The target is the phage tail terminator protein from Ideonella dechloratans.

Target sequence: MATMTAGQAMNFALPEAAILAQLTDKLMSADACVRAVLTAPELAAVAEERQAAPAVYLVYDGPQFQGGDAAPYRVTVVHRWIVTVAVASVARMRESASRHSEAAGIIPRVVEALYGWKPLPGWKALVPFTPPKPVYSPGFAYFPLGFQTSATGAVLAQQP

Starting minibinder: SVKISKKSIEKIIKILEKIRDNPDDSQDLLSEFFEEADKDDELSRQLRAFPAISALLMAAVISASNPERFDKFEKAVLKILKENKKDD

Computed backbone of the complex, before any changes:
Amino acid sequence: MATMTAGQAMNFALPEAAILAQLTDKLMSADACVRAVLTAPELAAVAEERQAAPAVYLVYDGPQFQGGDAAPYRVTVVHRWIVTVAVASVARMRESASRHSEAAGIIPRVVEALYGWKPLPGWKALVPFTPPKPVYSPGFAYFPLGFQTSATGAVLAQQP
Amino acid sequence: SVKISKKSIEKIIKILEKIRDNPDDSQDLLSEFFEEADKDDELSRQLRAFPAISALLMAAVISASNPERFDKFEKAVLKILKENKKDD
Repeated sequence: MATMTAGQAMNFALPEAAILAQLTDKLMSADACVRAVLTAPELAAVAEERQAAPAVYLVYDGPQFQGGDAAPYRVTVVHRWIVTVAVASVARMRESASRHSEAAGIIPRVVEALYGWKPLPGWKALVPFTPPKPVYSPGFAYFPLGFQTSATGAVLAQQP
Repeated sequence: SVKISKKSIEKIIKILEKIRDNPDDSQDLLSEFFEEADKDDELSRQLRAFPAISALLMAAVISASNPERFDKFEKAVLKILKENKKDD
């Protein structure tokens, strides 16, 4: 297999598309547990009547470069996403047990879809990282999950 | 048909500014904002009518340490506010 370039290893859009496809396939099948899986651009474009619940949001959380190697022509990039399970609130904070119960049915399916799964050849299997805490709005409860992968790419050396 | 009052718009803009100015506290700030919104019948009703605002605020919190991505989500919230502002 040819070595991945540094540019390819930096391109989070490649694994993001694969993650989006995997989530869509696993969560919105005939036994669908969510009504939508949205990325940042899709979320920014949603009209009121199209915002669905329950839903999953996929938001890129930036790159992290791993240093420490003596080889100046290789870079390892860690890419992180926050995958947020959003469940509707029936406008009552005292109903948090109901929101937790609905989210508790969705979260394992997200984990099953992504943990240990390789998004692309040459990329590491997705592994968890500590997510932000849940957040409760008047209309939704948000349960974030953290997943990361990495790729190592070569910067092309001088060519004769 | 639900519109967003000027008073509610000002509160939403204020929380965006607080998050931008205090990225390390962003999640706690958003949680506090939503707790206060539950006590404000007008804001609560308007946030329920525009669930994209709450979702984008959460996305902005996730992106609080990345100014470029935060700006994108902030602009999306501001667009919804402008398009659905209650007149006069």

Every structure and outcome here comes from a prediction, not a laboratory measurement.

Problem: In round 1, is R48N predicted to enhance binding to the target?

Solution: No, it is predicted to reduce binding. The binder's Arg48, in helix 3, rests against the target's loop residues Pro138 and Gly139. With asparagine, the binder cannot be placed reliably. Arginine's long, flexible stem may cover this loop in a way a short amide cannot.

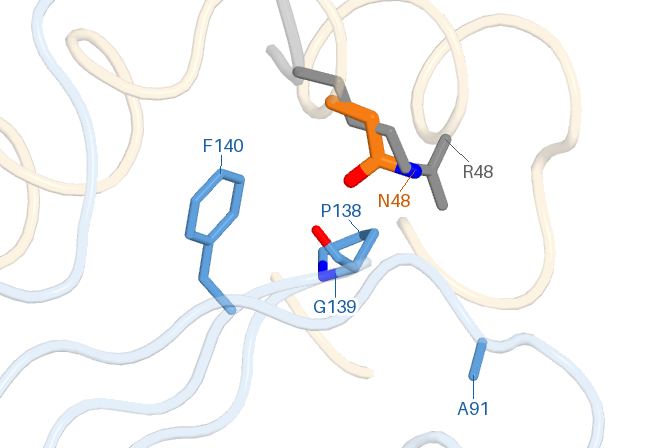
R48N is shown with the old side chain gray, the new one orange, and target residues, including Pro138 and Gly139, blue. Each close-up shows one of several predicted models, with close polar atoms joined by dashes; the discussion ignores those that don't recur across predictions.

Problem: Would S54W likely compromise the binder's hold?

Solution: Yes, the predicted hold weakens. The binder's Ser54, in helix 4, sits against the target's Tyr142, and tryptophan leaves the binding mode uncertain. There is probably too little room for its rings.

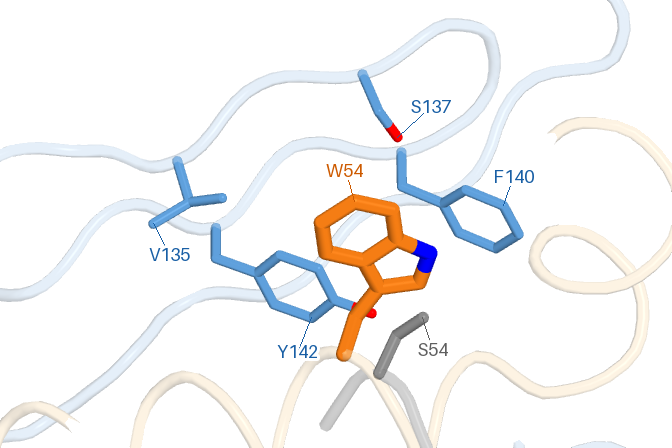
S54W is shown with the target's Ser137, Phe140 and Tyr142.

Problem: What is the predicted binding verdict on M58F?

Solution: Favorable: stronger modelled binding. In helix 4, phenylalanine keeps methionine's contacts with the target's Val135, Tyr142 and Pro144 and also reaches Thr84. The binder's Ala55 now packs against Tyr142, while its Asp28 loses a salt bridge to the target's Lys133. Fuller nonpolar packing apparently outweighs that loss. M58F enters the working design, the best so far and the basis for each new change.

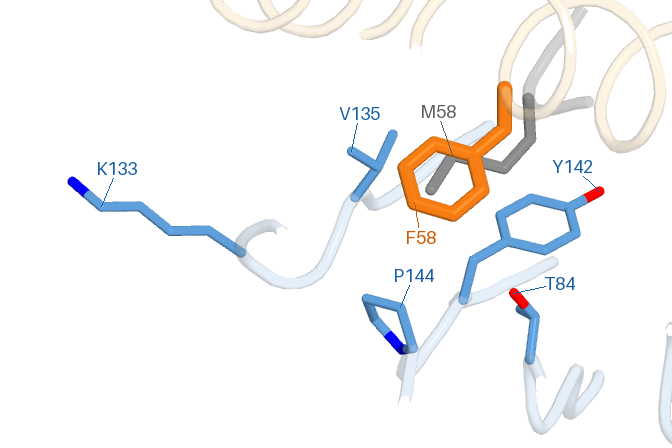
M58F is shown with the target's Thr84, Val135, Tyr142 and Pro144.

Problem: Say we engineer S54H/I62R/R69M into the binder. Is a gain, a loss or no real change in binding expected?

Solution: A large predicted loss. Beforehand, the binder's Ser54 grazes the target's Ser137 and Tyr142, its Ile62 meets Ile82, and its Arg69 lies against Tyr60, hydrogen bonding to that backbone. The variant has no dependable pose. Crowding, a charge against nonpolar surface and a missing hydrogen bond donor could each contribute.

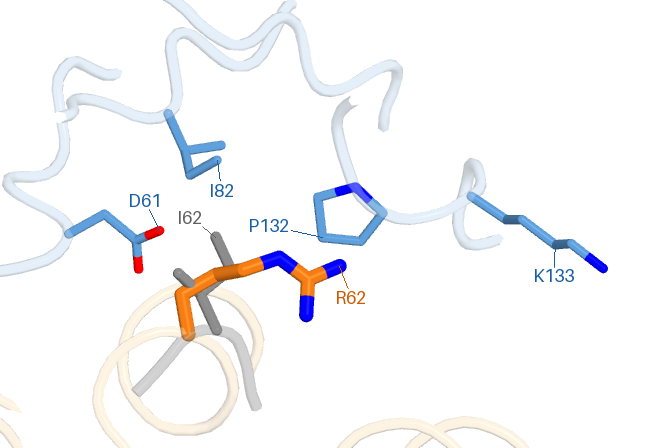
I62R is shown with the target's Asp61, Ile82 and Pro132.

Problem: Might the L47K variant be expected to bind more poorly?

Solution: Yes, far poorer binding is expected. The binder's Leu47, in helix 3, covers the target's Pro138, and lysine yields no convincing complex. The proline ring probably needs a nonpolar neighbor, having nothing to offer a charge.

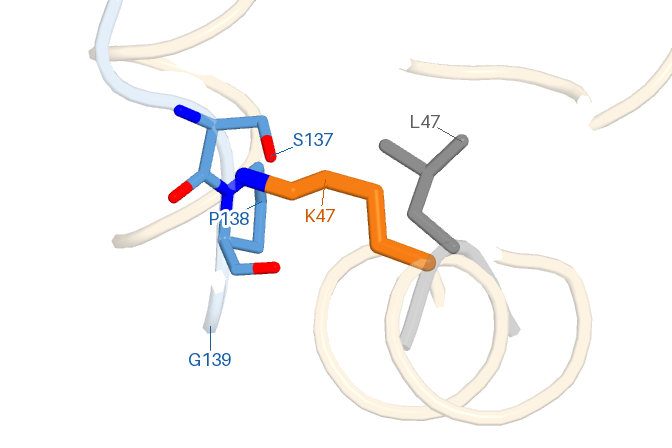
L47K, laid onto the earlier design's pose, is shown with the target's Ser137, Pro138 and Gly139.

Problem: Does I62K enhance predicted binding?

Solution: No, it greatly reduces predicted binding. Ile62, in the binder's helix 4, touches the target's Ile82; with lysine, the docking becomes uncertain. A close nonpolar fit seems to be lost, which could also help explain round 4.

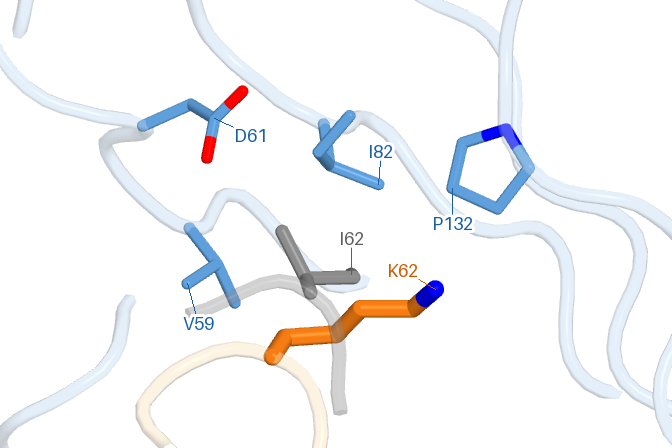
I62K is shown with the target's Val59, Asp61 and Ile82.

Problem: Would A37F/F58V/I80W likely compromise the hold?

Solution: Yes, the modelled hold loosens. Binder position 37 still only brushes the target's Pro138, and position 80 still meets Ala47. Val58 keeps the target's Val135 and Tyr142 but misses Thr84 and Pro144, and the binder's Ala55 stops packing against Tyr142. The smaller valine is the likeliest cause, though it is not tested alone.

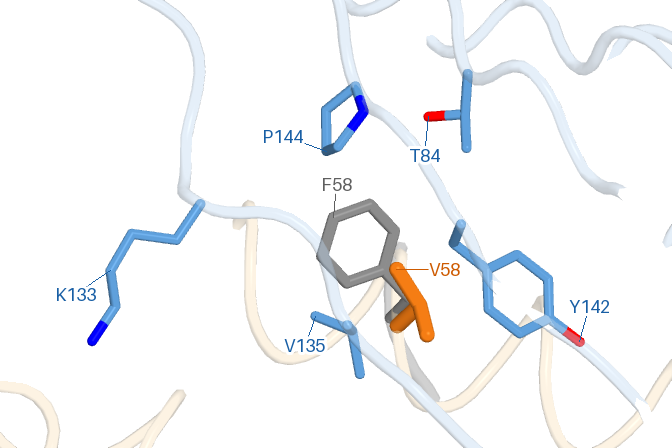
F58V is shown with the target's Thr84, Val135, Tyr142 and Pro144.

Problem: What is the computed verdict on S63N?

Solution: Favorable: stronger computed binding. The binder's Ser63, in helix 4, makes no lasting target contact, whereas asparagine hydrogen bonds to the backbone of the target's Tyr60. Its longer reach plausibly bridges the gap. S63N joins the working design.

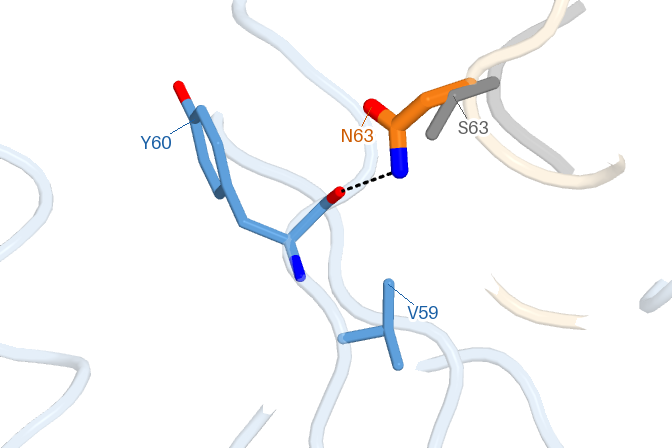
S63N is shown with the target's Val59 and Tyr60.

Problem: Say we introduce R48F. Is a gain, a loss or no real change predicted?

Solution: A large loss in predicted binding. Arg48 lies on the target's Pro138, but phenylalanine meets Gly139 instead. Farther off, the binder's Arg69 and Ile80 lose their packing against the target's Tyr60 and Ala47, respectively. A rigid ring may follow the loop less well than arginine, unsettling the wider interface.

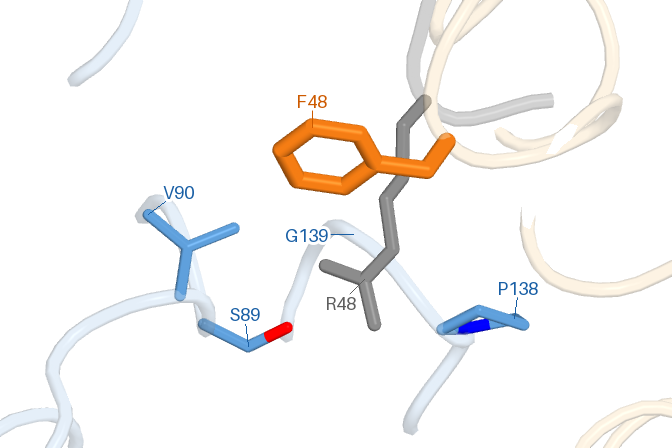
R48F is shown with the target's Pro138 and Gly139.

Problem: Might Q27W/R48T/R69M be expected to bind more poorly?

Solution: Yes, much poorer binding is expected. The binder's Gln27, in helix 2, normally touches the target's Lys133 and Val135 and hydrogen bonds to the Lys133 backbone. Its Arg48 covers Pro138, and its Arg69 bonds to the Tyr60 backbone. No trustworthy pose remains with all three replaced, so the blame cannot be divided.

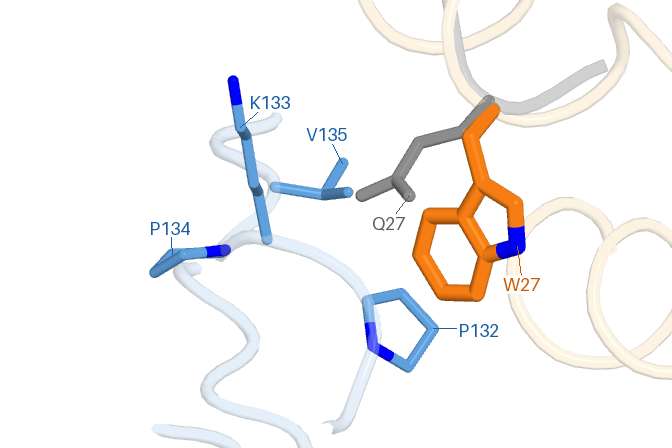
Q27W is shown with the target's Pro132, Lys133, Pro134 and Val135.

Problem: Is S1T/F34L/R48I predicted to enhance binding?

Solution: No, predicted binding falls sharply. The binder's Ser1 only skims the target's Glu49, but its Phe34, in helix 2, spans Val135, Tyr136, Ser137 and Pro138, and its Arg48 also meets Pro138. The variant finds no clear placement. Shrinking both side chains beside that proline is a plausible cause, though no change is isolated.

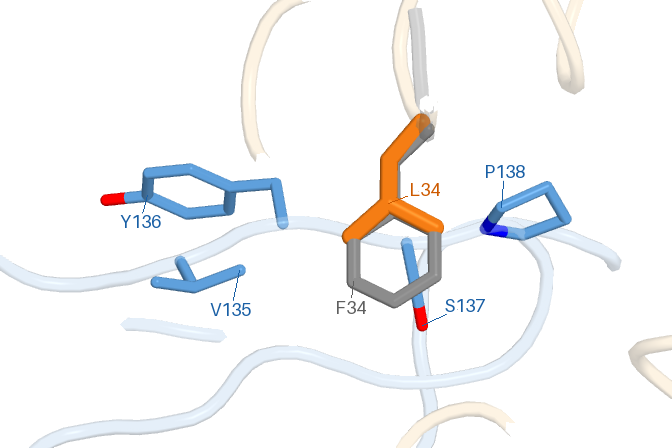
F34L is shown with the target's Val135 through Pro138.

Problem: Would F34Y likely compromise the hold?

Solution: Yes, the predicted hold is far weaker. Tyrosine adds just a hydroxyl to the binder's ring lying along target residues 135 to 138, yet the pose becomes unreliable. The site may lack room or a hydrogen bond partner for that group.

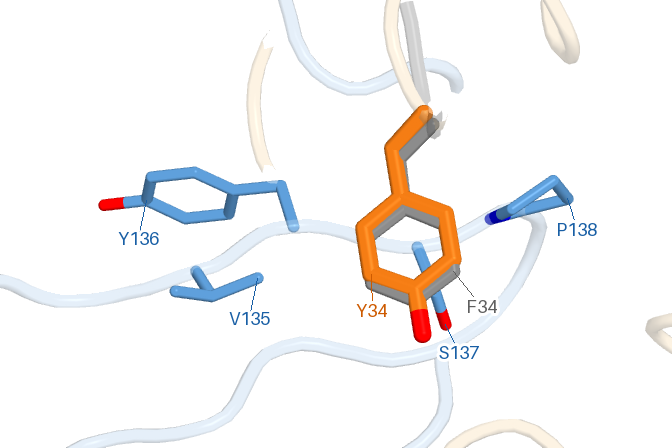
F34Y is shown with the target's Val135 through Pro138.

Problem: What is the modelled verdict on S54I?

Solution: Unfavorable: much weaker modelled binding. Isoleucine still touches the target's Tyr142, but the binder shifts. Its Phe34 and Leu47 leave Pro138, and its Pro51 trades Phe140 for Tyr57. New contacts from the binder's Gln27 to Pro132 and Arg48 to Phe140 evidently do not compensate. As with tryptophan, extra bulk here seems hard to accommodate.

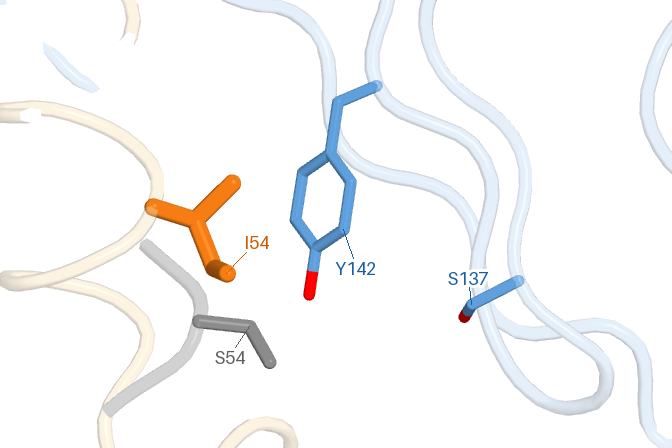
S54I is shown with the target's Ser137 and Tyr142.

Problem: Say we make F73M. Is a gain, a loss or no real change expected?

Solution: A large predicted gain. Both side chains, in the binder's helix 5, rest on the target's Ala40, so the contacts do not explain the result. Flexible methionine may simply settle more comfortably. The working design takes F73M.

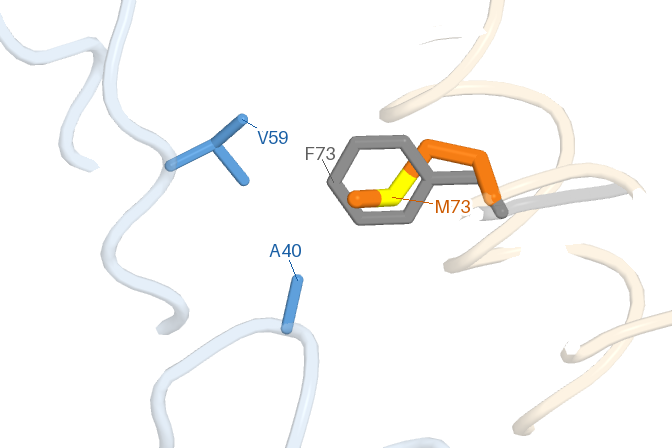
F73M is shown with the target's Ala40 and Val59.

Problem: Might Q27H/S44A/F50H be expected to bind more poorly?

Solution: No, it is expected to bind better. The binder's His27 preserves glutamine's packing and its bond to the target's Lys133 backbone. Its Ala44 sits against Pro138, which serine only grazed, and its Ala37 now packs there too. In a binder loop, His50 touches and hydrogen bonds to the target's Glu48, where phenylalanine had no steady partner. Both the nonpolar packing and the polar pairing could help, but no change earns individual credit. All three enter the working design.

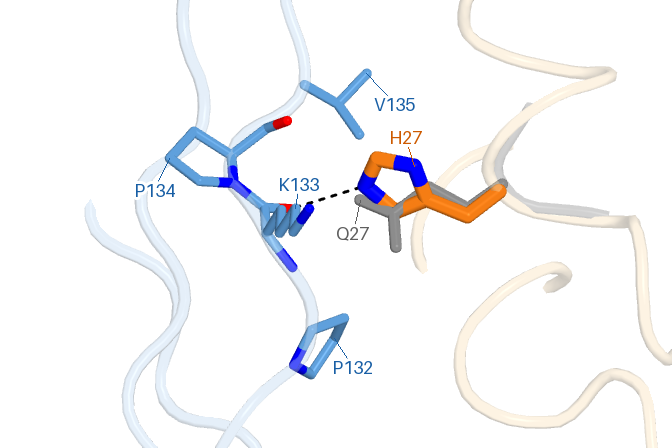
Q27H is shown with the target's Pro132, Lys133, Pro134 and Val135.

Problem: Does I62L enhance computed binding?

Solution: No, it greatly reduces computed binding. The binder's Ile62 now contacts the target's Val59, Asp61 and Ile82; leucine exchanges Asp61 for Pro132. The binder's Asn63 and Arg69 also lose their hydrogen bonds to the backbones of the target's Tyr60 and Gly62, respectively. Leucine is equally nonpolar, so isoleucine's branching pattern appears to matter.

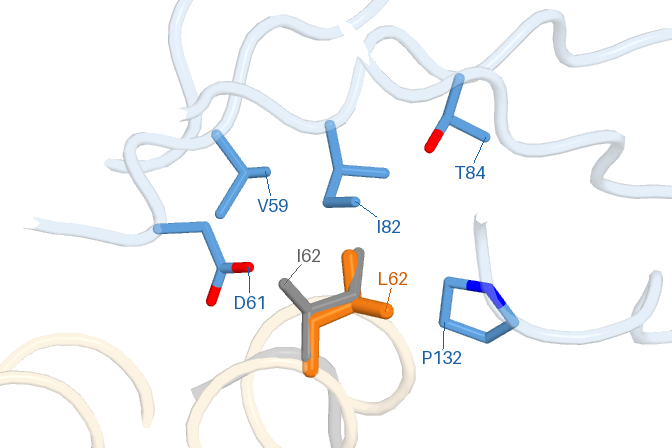
I62L is shown with the target's Val59, Asp61, Ile82 and Pro132.

The best design is the one from round 15, carrying Q27H/S44A/F50H/M58F/S63N/F73M. It is predicted to bind far better than the start, with a confidently modelled interface.

Final sequence: SVKISKKSIEKIIKILEKIRDNPDDSHDLLSEFFEEADKDDELARQLRAHPAISALLFAAVINASNPERFDKMEKAVLKILKENKKDD

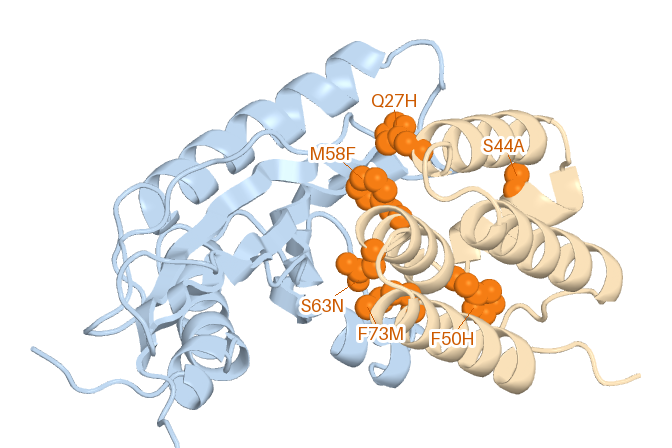
The final complex shows the target in pale blue, the binder in pale orange, and side chains that differ from the start as orange spheres.

The predictions favor a binder that wraps the target's Val135 to Pro138 stretch with Phe34, Leu47 and the long stem of Arg48. They favor an aromatic ring at binder position 58, over the target's Thr84, Val135, Tyr142 and Pro144, and a small serine at 54, beside Tyr142. Isoleucine suits binder position 62, against the target's Ile82, and methionine suits 73, against Ala40.

Around this core, the preferred model has the binder's Asn63 and Arg69 hydrogen bonding to the target backbone at Tyr60 and Gly62. The binder's His27, Ala44 and His50 are supported only as a set. The predictions argue against bulk at binder position 54, lysine at 47 or 62, and asparagine or phenylalanine at 48, and even against substitutions as modest as F34Y and I62L.